# Designing a nanobody against HxsD

The target was the His-Xaa-Ser system protein HxsD from Bartonella.

Target sequence: MSNRVILEFDCVVYSSTAIQKAAYRAMNFMLVHIDLNEEKIICICEPTSDADNDQFEKAIQEFKKDVLDYSLREKIRDETTPIRNLILGIAFSKTGAGSE

Starting nanobody, numbered sequentially along the chain: QVQLQESGGGLVQAGGSLRLSCAASGHTSSIRVMGWFRQAPGKEREFVGAILLSVGRTSYADSVKDRFTISRDNAKNTVYLEMNNLKPEDTAVYYCAAQKMGRDIYLSEEHFDYWGQGTQVTVSS

Predicted starting complex, target first:
């Protein structure tokens, strides 16, 4: 039971959504318990019964990479959201949904 | 540096309760987690539980989960180990330990930087 690892993520930099996606991908080799407070997202990671020490350590490193990757993708998506909303607005205008 | 001092150990009957204290002094702002380990005679030192000082989140070994509780008093730089429903197999020297600042917190013994001198807990049947 001394195999648990605690990771802290700053809420300003990382999102709970990105962390949840990363935790889901890691679930074959570790369980991630996610705890939120005002400033930090706390992840308590423990290996599954199927994971050996090398698999668990690799899962931790991949989890950290996935959290970064999903967080970056969210930032890129959020920065382009005004353009998507404009495109959707034009499309809805074109449909002529009963307005003449 | 950080110095850790345990207190509250002693002899207790099986089924009883005991509270251990660990006072931290020195550069206490440099530590992130405090925990408890124990070593029974002839056995390796084992993890009991830990508390993350920033938020109070705890983690426990399965053997003591539901019986032991760790809490903190930030004003006194002190953590406590409340031990309930004690069993003879809980007899051990209990050590307080702490990790200094870092990115990852591993709860294995080799990642703890500061150690107390230990306090004896003896549970009689």
């Amino acid at each position: 039971m001394s195999n648990r690892v605690i990771l802290e993520f700053d809420c300003v930099v990382y999102s709970s959504t990105a962390i949840q996606k990363a935790a889901y991908r890691a679930m074959n080799f570790m369980l991630v318990h996610i705890d939120l407070n005002e400033e930090k997202i706390i992840c308590i990671c423990e290996p599954t019964s199927d994971a050996d020490n090398d698999q668990f350590e690799k899962a931790i490193q991949e989890f950290k990479k996935d959290v970064l990757d999903y967080s970056l993708r969210e930032k890129i998506r959020d920065e382009t959201t005004p353009i998507r909303n404009l495109i959707l607005g034009i499309a809805f205008s074109k449909t002529g949904a009963g307005s003449e | 540096q950080v110095q850790l001092q345990e207190s509250g150990g002693g002899l207790v009957q099986a089924g009883g309760s005991l509270r251990l204290s660990c006072a931290a002094s020195g550069h206490t702002s440099s530590i992130r987690v405090m925990g408890w380990f124990r070593q029974a005679p002839g056995k390796e030192r084992e993890f009991v539980g830990a508390i993350l000082l920033s938020v109070g989140r705890t983690s426990y070994a399965d053997s003591v989960k539901d019986r032991f509780t760790i809490s903190r008093d930030n004003a006194k730089n002190t953590v406590y180990l409340e031990m309930n429903n004690l069993k003879p197999e809980d007899t051990a020297v209990y050590y307080c330990a702490a990790q200094k600042m870092g990115r990852d917190i591993y709860l294995s013994e080799e990642h703890f930087d500061y150690w107390g001198q230990g306090t004896q807990v003896t549970v009689s049947s």

All structures and outcomes here were predicted by a model, and none was tested in the laboratory.

## Trial 1: R57K and D104L

The first changes were R57K in the nanobody's CDR2 loop and D104L in CDR3. Neither old residue had defined contacts, because the starting design could not be placed reliably on the target. Predicted binding was reduced, and the starting sequence remained the working design. The variant also lacked a reliable placement, so contacts could not explain the result.

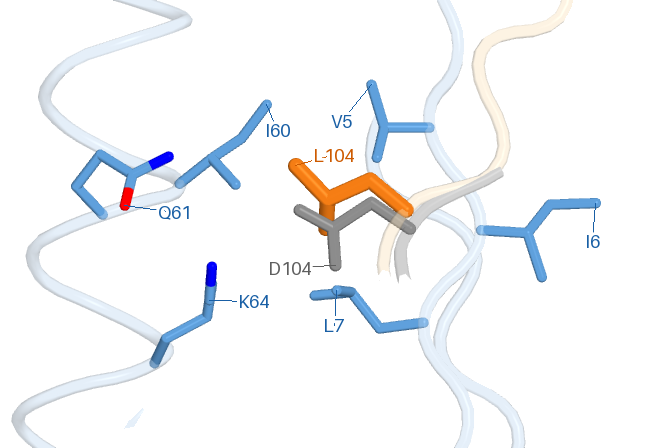
D104L near target V5, L7 and K64, with the old side chain gray, the new one orange and target residues blue. The close-ups each come from a single predicted structure, whose polar contacts are dashed; the discussion ignores those that don't recur across predictions.

## Trial 2: S59T

S59T added a methyl group to a CDR2 serine with no established partner. The variant was predicted to bind more tightly and became the working design. It now adopted a defined position, with T59 hydrogen bonding to target R4. Threonine's branched side chain may have held the hydroxyl in a more useful orientation.

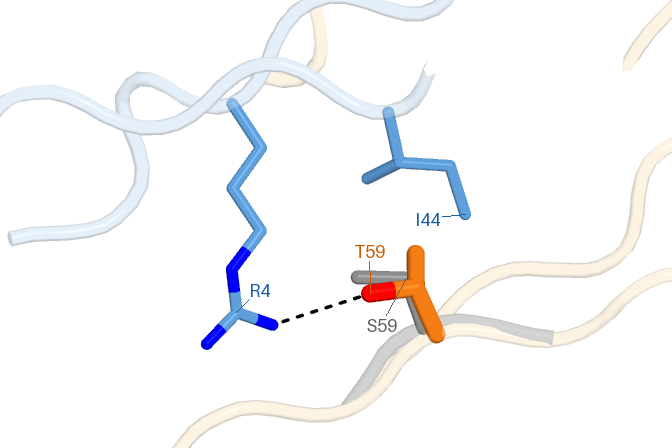
S59T beside target R4 and I44.

## Trial 3: S54H and R57I

S54H and R57I both lay in CDR2. S54 had hydrogen bonded to target E8, while R57 had rested against target D35 and I44, forming a salt bridge with D35. Predicted affinity increased, and both changes were kept.

H54 made no stable contact, and I57 lay against target D35 and I42. Binder L52 shifted from target E8 to I6, binder T59 gained target I44, and binder V55 lost target I42. A better fit to this isoleucine-rich surface may have outweighed the lost polar bonds, though neither change was tested alone.

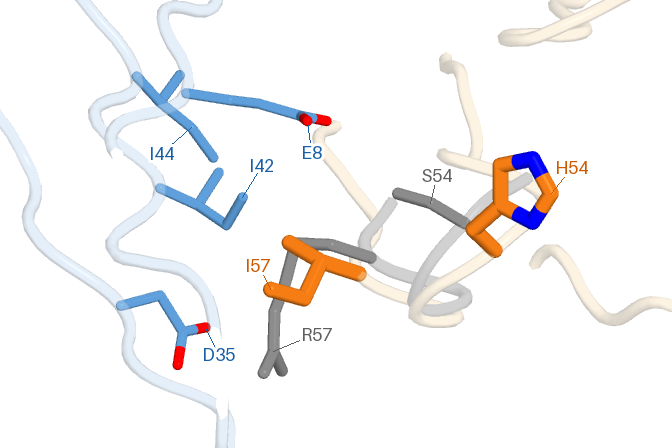
R57I and S54H with target E8, D35, I42 and I44.

## Trial 4: L52I and L107F

L52I altered a CDR2 leucine that had touched target I6 and I42. L107F enlarged a CDR3 leucine that had touched target R4 and I6 and shared a backbone hydrogen bond with R4. The variant was expected to be a far weaker binder and was dropped. It had no dependable binding position, suggesting that at least one site was sensitive to side-chain shape.

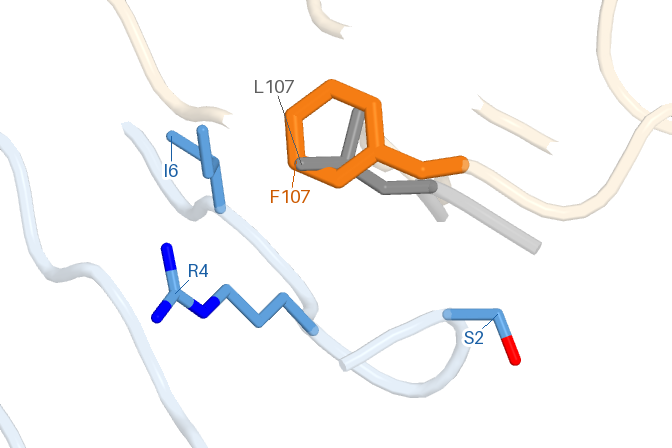
L107F near target S2, R4 and I6.

## Trial 5: T59Y

T59Y replaced the CDR2 threonine that had hydrogen bonded to target R4 and contacted target I44. Predicted affinity decreased sharply, so T59 stayed. The model no longer settled on a complex. Tyrosine carries its hydroxyl at the end of a large ring, which probably could not fit the same space.

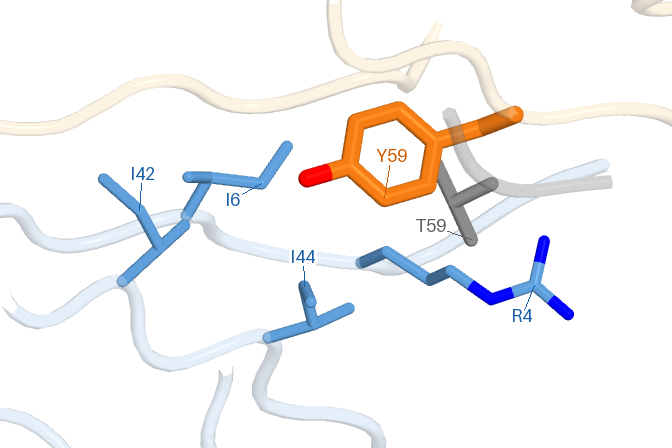
T59Y among target R4, I6, I42 and I44.

## Trial 6: L107F

L107F was next made alone, at the CDR3 leucine lying against target R4 and I6. It was predicted to be severely damaging and was discarded. This change sufficed to unsettle the complex, leaving the effect of L52I in trial 4 unknown. The rigid ring may have pushed the loop away from its backbone bond to target R4.

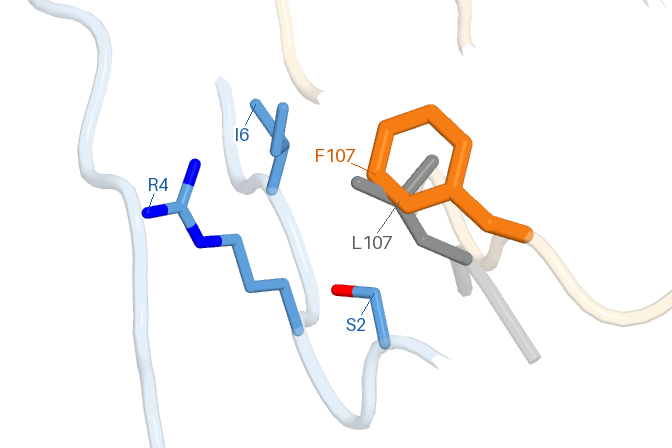
L107F alongside target S2, R4 and I6.

## Trial 7: V55T

V55T introduced a hydroxyl at a CDR2 position that had only grazed target N37. Predicted binding was essentially unchanged, and the working design kept V55. T55 made the same glancing contact, so polarity probably mattered little there.

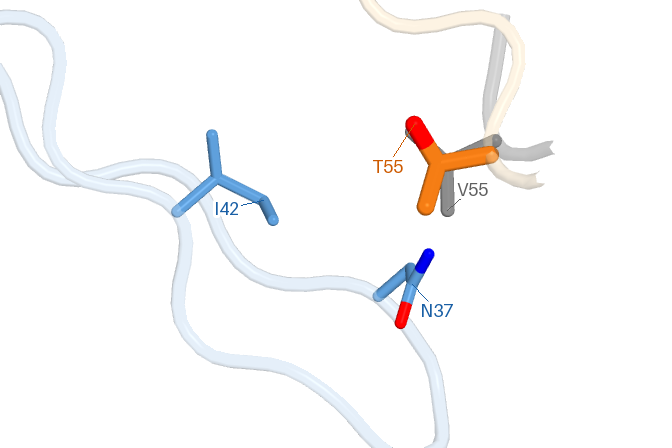
V55T near target N37 and I42.

## Trial 8: T59Y and S108Y

T59Y was paired with S108Y in CDR3. T59 had engaged target R4 and I44, whereas S108 had just brushed target S2 and N3. The variant was predicted to bind much more weakly, and neither change was kept. No reliable complex emerged. T59Y alone had done the same, so the second tyrosine evidently offered no rescue.

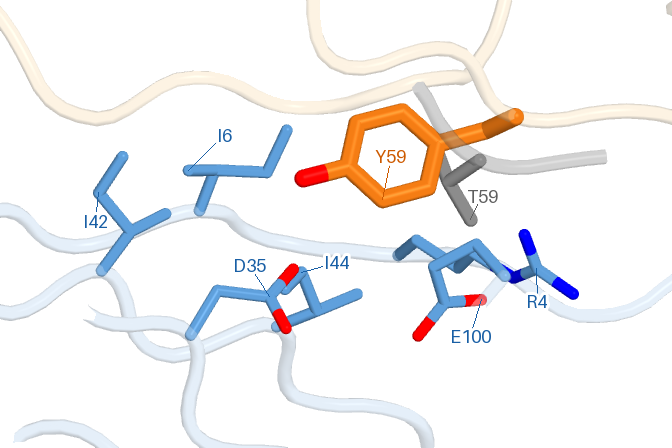
T59Y with target R4, I6, D35, I42 and I44.

## Trial 9: I57A and S108F

I57A shortened the CDR2 side chain resting on target D35 and I42, and S108F enlarged the CDR3 serine near target S2 and N3. Predicted binding was reduced, leaving the working design as it was.

A57 scarcely reached its former partners, although F108 settled against target N3 and binder T59 against target R4. The packing lost at position 57 may have outweighed these gains, but the changes were not separated.

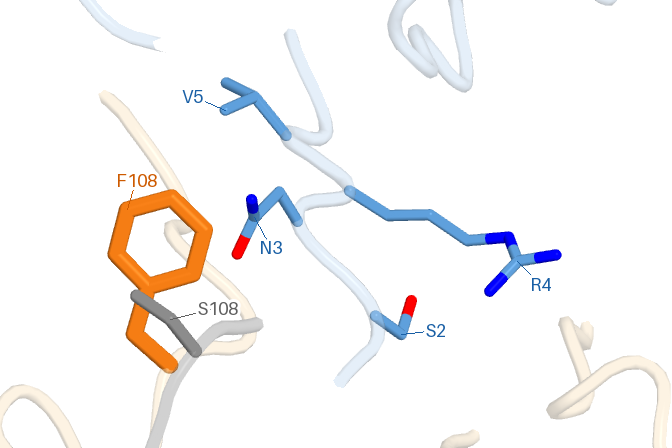
S108F beside target S2, N3, R4 and V5.

## Trial 10: D104Y and Y106L

D104Y and Y106L both altered CDR3. D104 had touched target L7 and formed a salt bridge with target K64, while Y106 had touched target V5 and hydrogen bonded to target E57. The pair was predicted to be highly damaging and was set aside. The nanobody could no longer be positioned with confidence. Losing the ring and hydroxyl at 106, crowding at 104, or both could have been responsible.

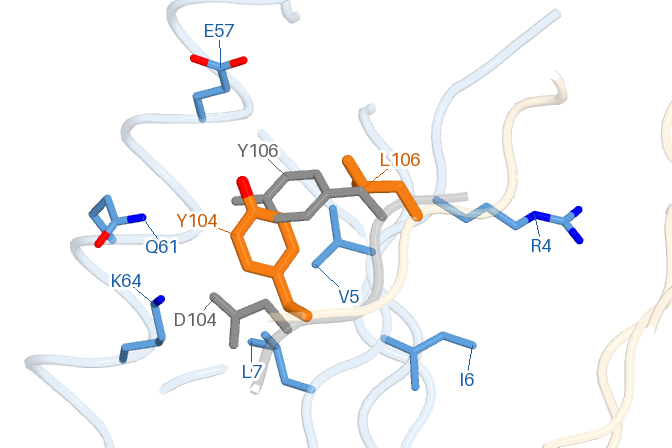
D104Y and Y106L with target V5, L7, E57 and K64.

## Trial 11: I57L and Y106F

I57L reshaped the CDR2 residue touching target D35 and I42. Y106F removed the CDR3 hydroxyl bonded to target E57. Predicted affinity decreased, and both changes were dropped.

L57 kept those partners and added target I44, which binder T59 lost. F106 still touched target V5 but lacked the hydrogen bond. Either that missing bond or the rearranged CDR2 packing was a plausible cause.

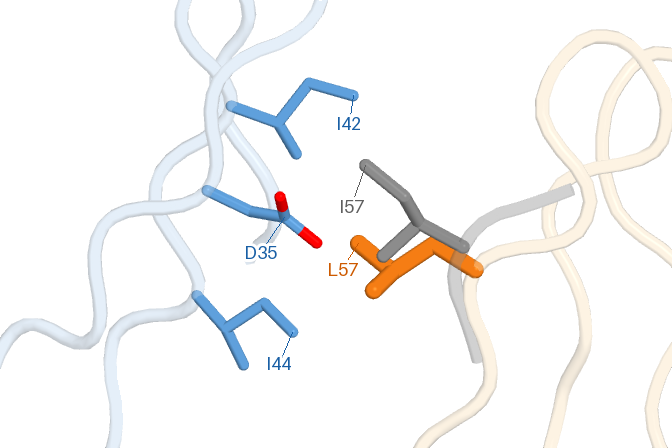
I57L beside target D35, I42 and I44.

## Trial 12: L52K and I105W

L52K put a charge where a CDR2 leucine had contacted target I6 and I42. I105W enlarged a CDR3 residue that had met target I6 through both packing and a backbone hydrogen bond. The variant was expected to be a much weaker binder and was not retained. It had no trustworthy placement. Burying lysine against two isoleucines was a likely cost, although this trial could not apportion the loss.

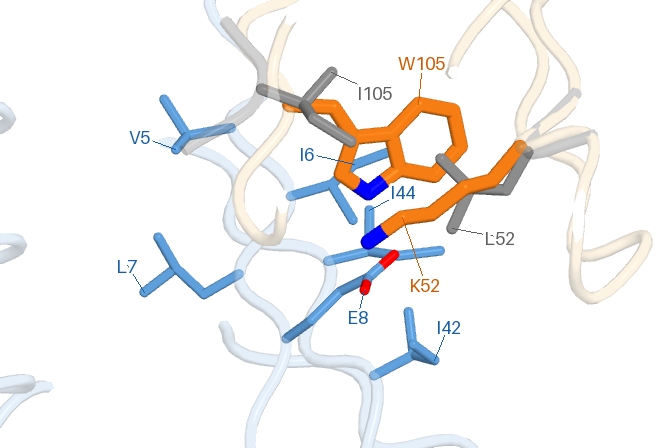
I105W and L52K, laid onto the earlier design's pose, near target I6, E8 and I42.

## Trial 13: I57L and D104E

I57L returned with D104E, which lengthened the CDR3 acid. I57 had touched target D35 and I42, and D104 had engaged target L7 and K64. This variant was predicted to bind more weakly, so the working design stood.

E104 preserved the packing and salt bridge, and L57 added target I44, so the contacts did not explain the decline. I57L had also featured in trial 11, making it a suspect, though an unproven one.

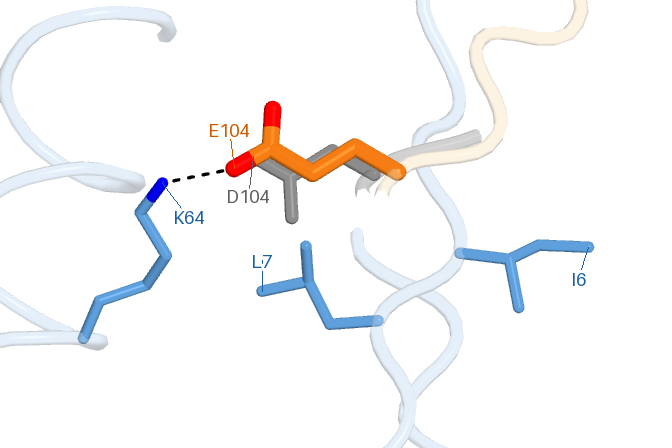
D104E near target I6, L7 and K64.

## Trial 14: D104M and I105F

In CDR3, D104M removed the charge that had paired with target K64 beside L7, and I105F added a ring where isoleucine had touched target I6. Predicted binding was improved, and both changes entered the working design.

M104 lay against target V5, L7 and K64, while F105 kept the packing and backbone bond with target I6. Binder R103 gained a backbone hydrogen bond to target E8 but approached the like-charged target K40. In CDR2, V55 regained target I42, L52 lost target I6, and T59 lost its hydrogen bond to target R4. Flexible methionine may have suited its largely nonpolar surroundings better than aspartate, but credit belonged to the pair.

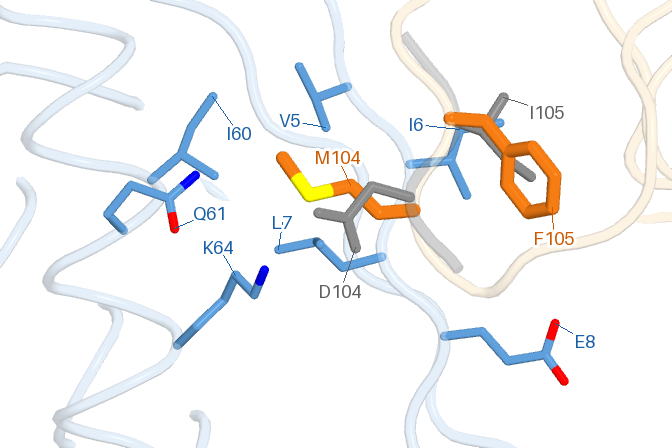
D104M and I105F with target V5, I6, L7, E8 and K64.

## Trial 15: Y106K

Y106K replaced the CDR3 tyrosine that had rested on target V5 and E57 and hydrogen bonded to the latter. Predicted affinity decreased steeply, and Y106 was retained.

K106 still touched target V5 and formed a salt bridge with E57. Binder T59 recovered its bond to target R4, but binder M104 lost target K64. An exposed charge pair apparently could not substitute for the broad aromatic ring and its hydroxyl.

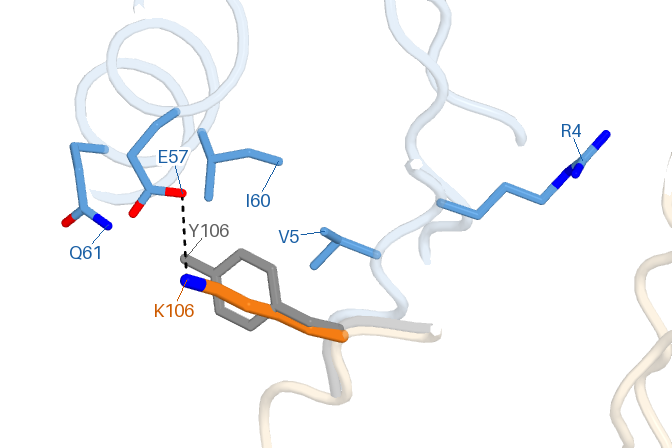
Y106K near target V5, E57, I60 and Q61.

## Trial 16: F105W

F105W enlarged the CDR3 ring lying on target I6. The change was predicted to be advantageous and was kept.

W105 preserved the packing and backbone bond with target I6 and also reached target E8, while binder T59 gained packing against target R4. The broader ring probably covered more of the target strand. This also pointed toward L52K as the problem in trial 12, although the surrounding sequence differed.

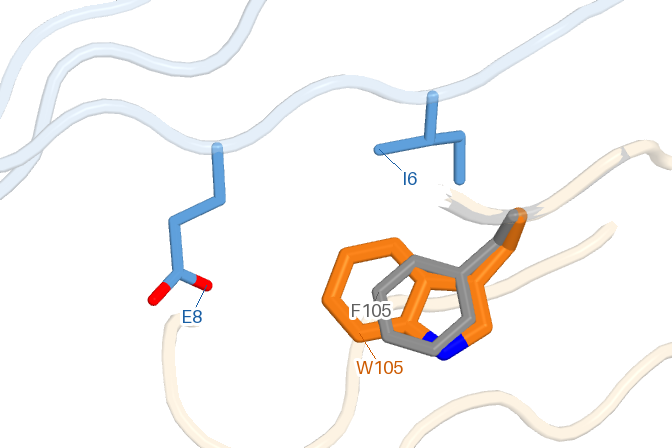
F105W beside target I6 and E8.

## The final design and what the target wants

The design from trial 16 was the best overall. It carried S54H, R57I, S59T, D104M and I105W, had a confidently modelled interface, and was predicted to bind far more tightly than the start.

Final sequence: QVQLQESGGGLVQAGGSLRLSCAASGHTSSIRVMGWFRQAPGKEREFVGAILLHVGITTYADSVKDRFTISRDNAKNTVYLEMNNLKPEDTAVYYCAAQKMGRMWYLSEEHFDYWGQGTQVTVSS

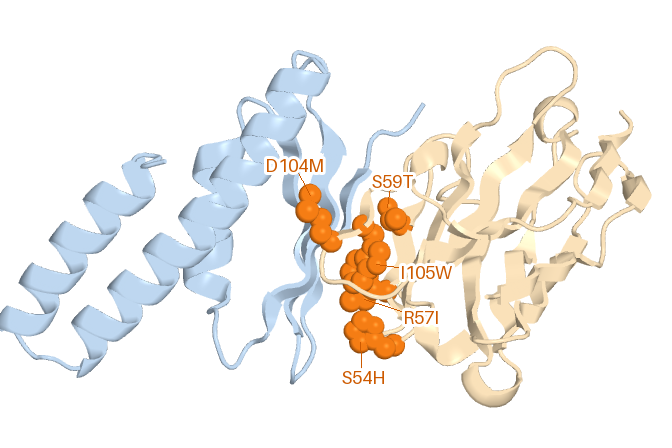
The final complex, with the target pale blue, the binder pale orange and side chains that differ from the start as orange spheres.

The predictions favored a CDR3 running along a target strand, with binder R103, W105 and L107 making backbone hydrogen bonds to target E8, I6 and R4, respectively. R103 also formed salt bridges with target E8 and D10. The preferred side chains were flexible, nonpolar methionine at 104, a broad aromatic at 105, tyrosine at 106 and leucine at 107.

In CDR2, they favored aliphatic L52 and I57 against target I42, and compact T59 between target R4 and I44. Framework residues, never varied, added support: F47 met target S2, while Y60 and D62 engaged target R4.

The predictions argued most clearly against tyrosine at binder position 59, phenylalanine at 107 and lysine at 106. On the weaker evidence of paired changes, they also disfavored lysine at 52 and alanine or leucine at 57.